Side-chain changes in a minibinder against a CREG-like protein

The target is a CREG-like beta-barrel domain-containing protein from Silvimonas, possibly a single domain of it.

Target sequence: MPIHYAAQWVHPAQALARRCREGVLATQSVQWPGVPYASYLPYVCDETGCPLFVISALAEHTQNLQANAQCSFVVFDSSDATTERVTLVGTAAPVTPSPLLAARLARYQPQTAQFLALGDFSIWRLKVTALRYIAGFGRMGYSDATQWQETPCLSLEQEALWLDQIKTSGDQRLIGIDFDGVDVYRNGKLIRYGFQARPLDTDALYATVTKQLDTQ

Starting minibinder sequence: SDRDERNRRQREKFIEPLFEQYKDGYARRARERRRGLDNAEERFARAFRRFVRRNNRELDRRAGDDNEEFYRLFTRLLKRFLREFLRRFR

Folding the sequences together gives this model.
Amino acid sequence: MPIHYAAQWVHPAQALARRCREGVLATQSVQWPGVPYASYLPYVCDETGCPLFVISALAEHTQNLQANAQCSFVVFDSSDATTERVTLVGTAAPVTPSPLLAARLARYQPQTAQFLALGDFSIWRLKVTALRYIAGFGRMGYSDATQWQETPCLSLEQEALWLDQIKTSGDQRLIGIDFDGVDVYRNGKLIRYGFQARPLDTDALYATVTKQLDTQ
Amino acid sequence: SDRDERNRRQREKFIEPLFEQYKDGYARRARERRRGLDNAEERFARAFRRFVRRNNRELDRRAGDDNEEFYRLFTRLLKRFLREFLRRFR
């Protein structure tokens, strides 16, 4: 029986991926042929919601990806009582990030420049081709690459402009904006404020972000 | 102090991923250099822990509250440590 792909799962899948900070990458082992290899990895979503990894050429998962780019990446919110999770399926490949993408990555993971300066680290992107979303009781399904690609995204240029112009109260520093939420740095911590509903367009997103950051 | 504890946590968050990313690769390279080596991962972990223990007090002293200076100094020493680790298995 073929898998039924439905667009409805893309939104909760992207929202979960955007609020988590690490997950488990499954690669095909070169060391043990035929055996899947699992790696615990931190990540940052790019503007389209696809994971970016800063990984060493010497790491086992990187060796595996160089031999076979096919992989999956599972994320879950360990603080979430609903046991919500998503498996992102696709291929991973190295990327040369634009300056704005590199800046976005560095805002979330400030150590990136020091890791890259070691000479054997590079940035890899998981191109999502399918997903399986599960949120416990009766809420589960599959979405495909077309459904993923058709969701709105905030361009890196627009994000950068908004990070510059939107004022935050107190000691908060705005780190990132996407259609599912905002991330701020406060008291030594990265904090995610998720939206209850995804804004319909960029104007609605701006209004939602400014309302979220106005604590009066 | 809260600042000292926050710096310690941040420095650990910098060091731990480097260990995780390097442990398997350097264990593999050690096994390639010395056949029959069956404890390469533990050897790397032990050597890495000793490297951190020997150097972090001095790096903390030199960097003070400047975490970016700590990371830069640590990275430089780390490159040397990684080269010397493999030399043990010629």

All structures here are computer models of the binder with its target, and every binding outcome is a prediction drawn from them, not a measurement.

1. Pro17Phe, in the binder's first helix, is predicted to be highly advantageous. Proline touches only the target's Phe115, whereas phenylalanine also reaches Pro42 and Phe121. The ring probably fills a hydrophobic site, and removing proline may steady the helix. Other contacts shift too: binder Lys13 gains a salt bridge to target Glu22, while binder Gln21 loses a hydrogen bond to the backbone of target Val54. This mutant becomes the baseline.

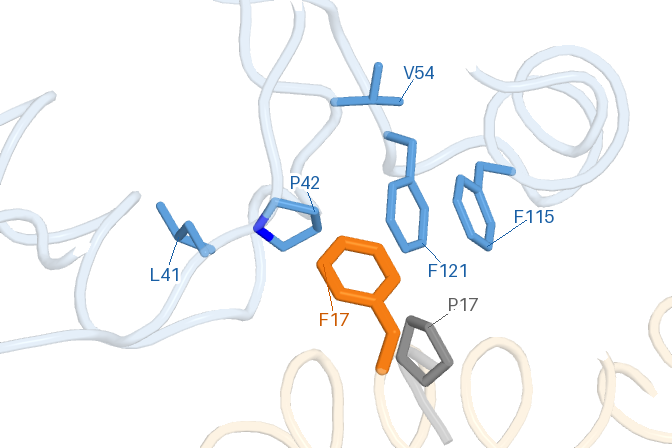
Pro17Phe near target Pro42, Phe115 and Phe121, with the old side chain gray, the new one orange and target residues blue. Dashes in these pictures mark polar contacts in a single prediction; the description keeps to bonds found in a majority of the models.

2. With Tyr22Glu, also in the first helix, predicted binding is sharply reduced. Tyrosine lies against the target's Leu58, Leu118, Asp120 and Phe121 and hydrogen-bonds to Asp120. Glutamate gives up all of this and puts a negative charge beside the aspartate, so lost packing and repulsion probably both contribute. The baseline keeps Tyr22.

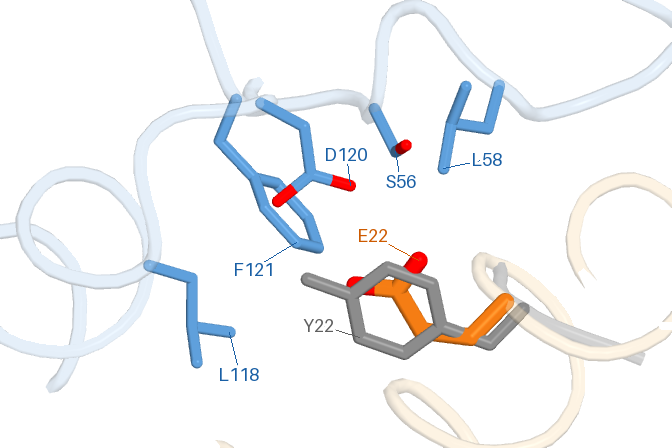
Tyr22Glu with target Leu58, Leu118, Asp120 and Phe121.

3. Leu18Tyr is expected to hurt badly. Leucine in the first helix rests against target Phe115 and Phe121, and tyrosine keeps these contacts while adding Leu118. However, Tyr71, Thr75 and Lys79 in the binder's third helix lose interactions with target Gln114 and Ala117. The larger side chain may crowd that helix out of position. Leu18 stays.

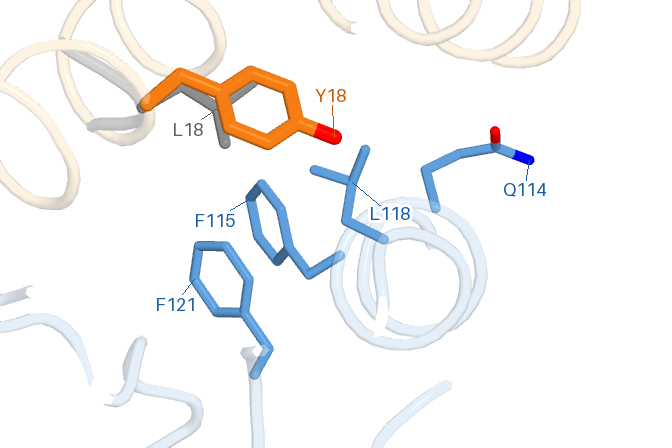
Leu18Tyr among target Gln114, Phe115, Leu118 and Phe121.

4. The Tyr22Arg mutant is much less likely to bind, by the model, and is set aside. Arginine forms a salt bridge with target Asp120 and still touches Leu58 and Leu118, but it loses tyrosine's contact with Phe121. Binder Arg29 also leaves target Leu58. A complementary charge apparently cannot replace the fit of the aromatic ring.

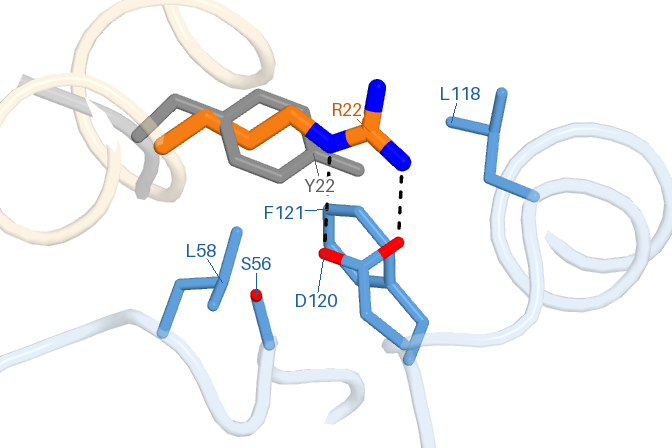
Tyr22Arg beside target Leu58, Leu118, Asp120 and Phe121.

5. Gly25Trp, in the first helix, is predicted to be very damaging. Glycine only grazes the target's Leu58, while tryptophan makes fuller contact, and binder Arg31 gains a hydrogen bond to target Gln31. Yet binder Tyr26 and Arg29 both lose Leu58, and Gln21 loses target Ile55. The absence of a side chain probably lets the helix approach this loop closely. Glycine is retained.

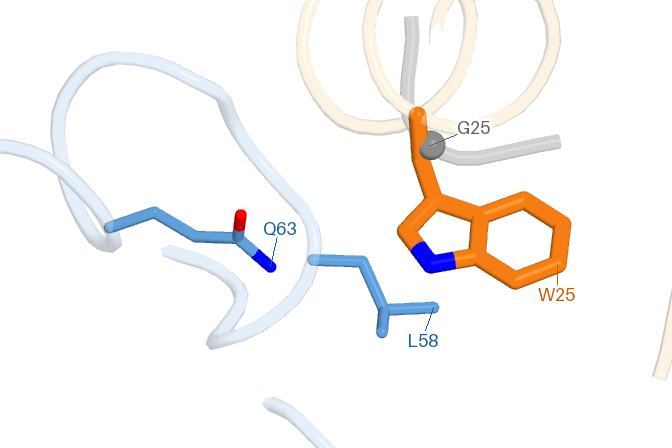
Gly25Trp next to target Leu58 and Gln63.

6. Asp24Gln leaves predicted binding essentially unchanged. The first-helix aspartate sits near the like charge of target Glu60, and neutral glutamine makes only glancing contact with that residue. Removing the apparent repulsion brings no clear benefit, perhaps because water screens the charges. The baseline keeps Asp24.

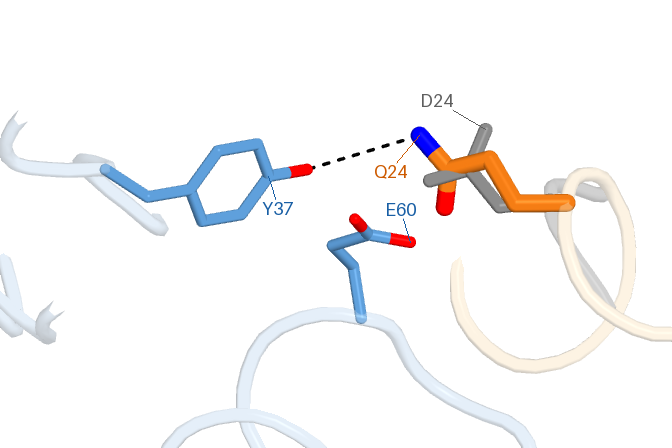
Asp24Gln with target Tyr37 and Glu60.

7. Phe17Met is expected to give a far weaker binder. Methionine preserves the contacts with target Pro42 and Phe115 but misses Phe121, as proline did. Hydrophobic character alone therefore seems insufficient, and the site appears to favor a broad, rigid ring that spans the target's phenylalanines. Phe17 remains.

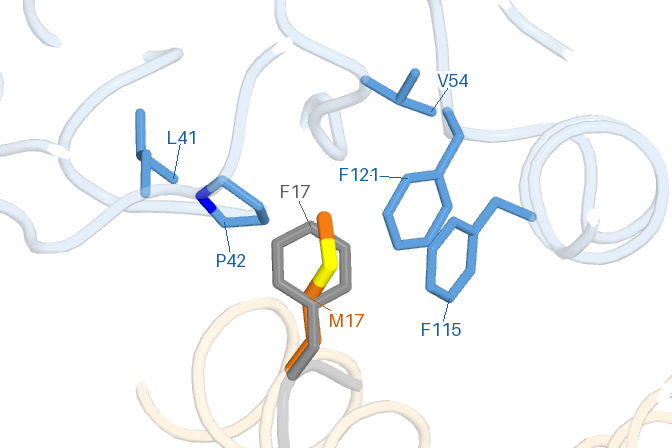
Phe17Met near target Pro42, Phe115 and Phe121.

8. Lys79Ile, in the third helix, is expected to hurt. Lysine lies along target Leu118 and donates a hydrogen bond to the backbone of Ala117. Isoleucine keeps the nonpolar contact but cannot make that bond, and binder Thr75 also loses its hold on target Gln114. A long side chain with a polar tip seems better suited to this end of the target helix, and lysine stays.

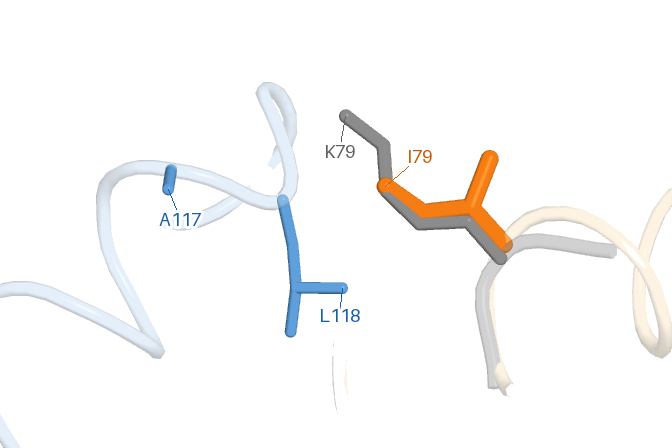
Lys79Ile beside target Ala117 and Leu118.

9. Arg33Leu is predicted to be tolerated. Neither side chain makes a lasting contact with the target from this point on the first helix, which probably explains why trading a charge for a nonpolar group matters so little. The change is not carried forward.

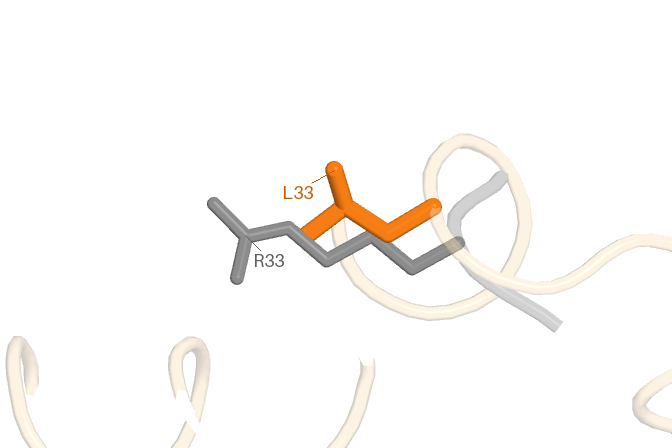
Arg33Leu, with no target residue near enough to be drawn.

10. For Tyr26Trp, predicted binding is about the same as for the baseline. Both rings lean on the target's Leu58 from the first helix, and the larger indole finds no new partner. Extra aromatic surface seems to offer nothing here, and Tyr26 is kept.

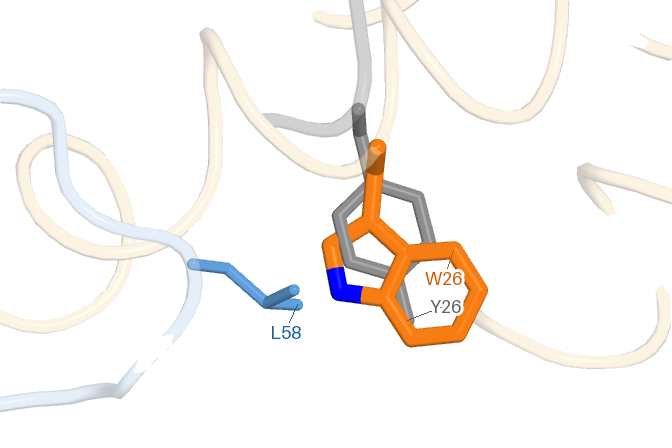
Tyr26Trp against target Leu58.

11. Gln21Glu is expected neither to help nor to hurt. Like glutamine at this first-helix position, glutamate contacts target Ile55 and Phe121 and hydrogen-bonds to the backbone of Ser56. It also bonds to His61, without an evident gain. The similar shapes of the two side chains probably let either serve, and the baseline keeps glutamine.

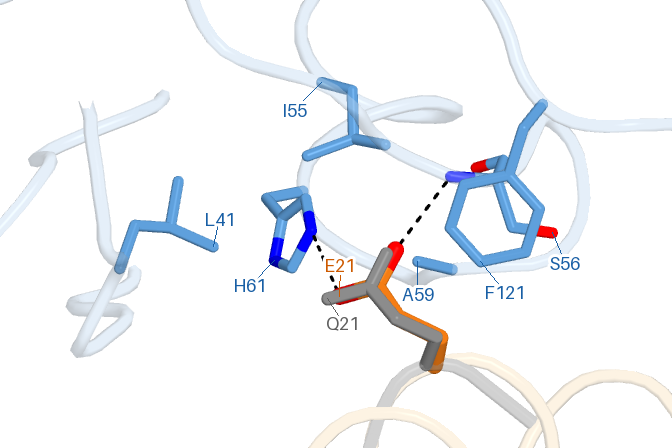
Gln21Glu among target Ile55, Ser56, His61 and Phe121.

12. The Tyr26Leu mutant is about as likely to bind as the baseline, by the model. Leucine only brushes target Leu58, where tyrosine makes firmer contact, and binder Arg28 picks up target Gln63. Together with the tryptophan result, this suggests that the contact from position 26 contributes little. The baseline is unaltered.

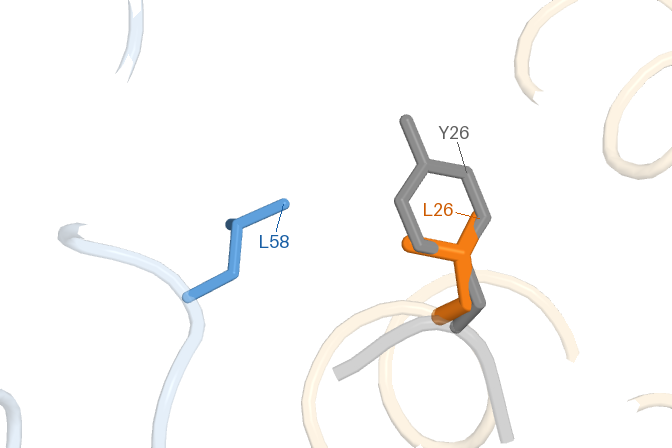
Tyr26Leu next to target Leu58.

13. Predicted binding is greatly reduced by Tyr22Ile, which is discarded. Isoleucine still touches target Leu58 and Phe121 but reaches neither Leu118 nor Asp120, and it has no group to replace tyrosine's hydrogen bond. Binder Phe17 also loses target Phe121. A short, branched side chain apparently cannot span this site.

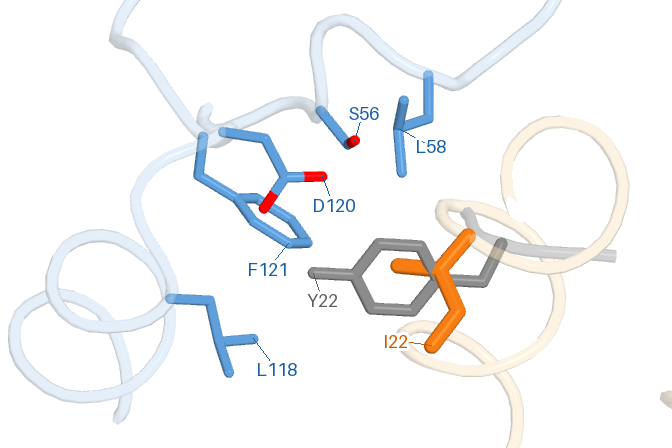
Tyr22Ile with target Leu58, Leu118, Asp120 and Phe121.

14. Tyr71Arg, in the third helix, is predicted to be advantageous. Tyrosine contacts the target's Gln111 and Gln114, and arginine keeps these, extends to Pro110 and hydrogen-bonds to Gln114. Meanwhile binder Phe14 gains contact with Gln114, Arg72 and Thr75 lose interactions with it, and Glu68 leaves target Pro110. A long, flexible hydrogen-bond donor plausibly suits this glutamine-rich helical surface. This mutant becomes the baseline.

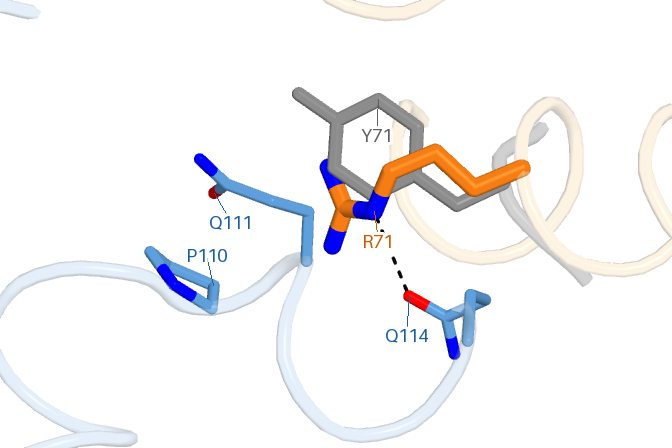
Tyr71Arg alongside target Pro110, Gln111 and Gln114.

15. Leu18Trp is expected to be a much weaker binder than the baseline. Leucine nestles against target Phe115 and Phe121, but the model cannot place the tryptophan mutant reliably, so its contacts offer no explanation. Excess bulk is a reasonable guess, consistent with the tyrosine result. Leucine is retained.

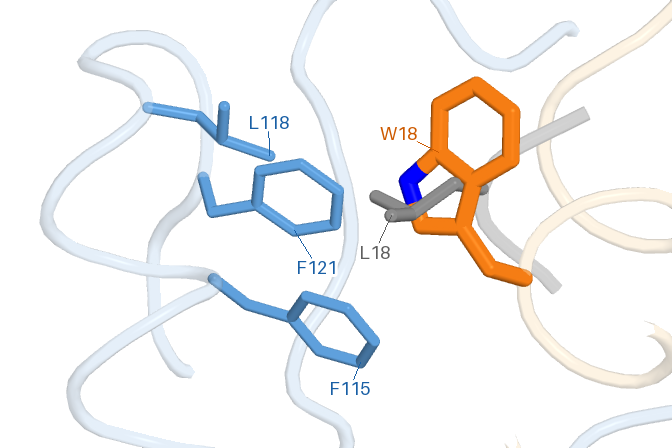
Leu18Trp near target Phe115, Leu118 and Phe121.

16. Tyr22Trp is predicted to be damaging, though less severely than the other changes at this position. Tryptophan preserves tyrosine's contacts with target Leu58, Leu118 and Phe121, along with a hydrogen bond to Asp120, but binder Phe17 loses Phe121. An aromatic donor seems to be the favored chemistry, while the larger ring may disturb the packing nearby. Tyr22 stays.

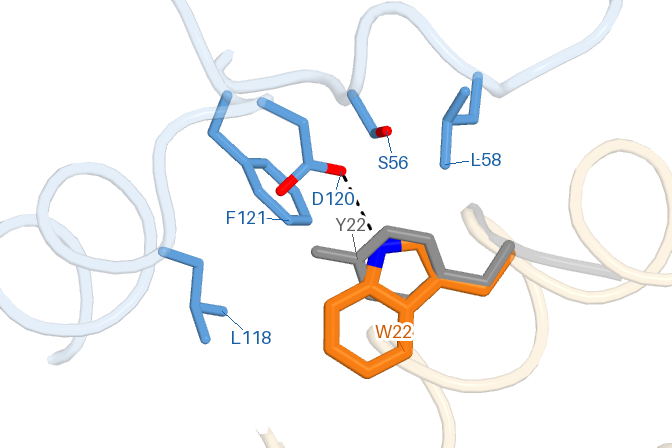
Tyr22Trp among target Leu58, Leu118, Asp120 and Phe121.

The best design overall is mutant 14, which carries Pro17Phe and Tyr71Arg. It is expected to be a far stronger binder than the starting design, and its interface is modeled with confidence.

Final minibinder sequence: SDRDERNRRQREKFIEFLFEQYKDGYARRARERRRGLDNAEERFARAFRRFVRRNNRELDRRAGDDNEEFRRLFTRLLKRFLREFLRRFR

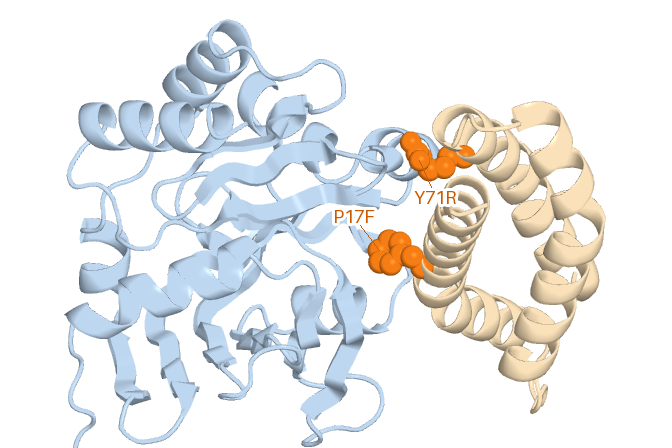
The whole final complex, with the target pale blue, the binder pale orange and the side chains that differ from the start as orange spheres.

For this target, the predictions favor a closely fitted hydrophobic core against its Phe115, Leu118 and Phe121. The binder's first helix supplies most of it: phenylalanine at 17, a compact leucine at 18, and tyrosine at 22, whose ring bridges nonpolar residues while its hydroxyl bonds to target Asp120. Glycine at 25 appears to leave room for target Leu58, and either glutamine or glutamate at 21 can bond to the backbone of target Ser56. Binder Phe14, Arg28 and Leu78 also line the interface, but their importance is untested.

On the third helix, the predictions favor long side chains with polar tips: arginine at 71 for target Gln114, and lysine over isoleucine at 79 beside target Leu118. Binder positions 24, 26 and 33 tolerate the changes tried. The models argue against large rings at 18 or 25, proline or methionine at 17, and every tested replacement of Tyr22, especially the nonaromatic ones. A new contact, even a salt bridge, can accompany weaker predicted binding when established packing is lost.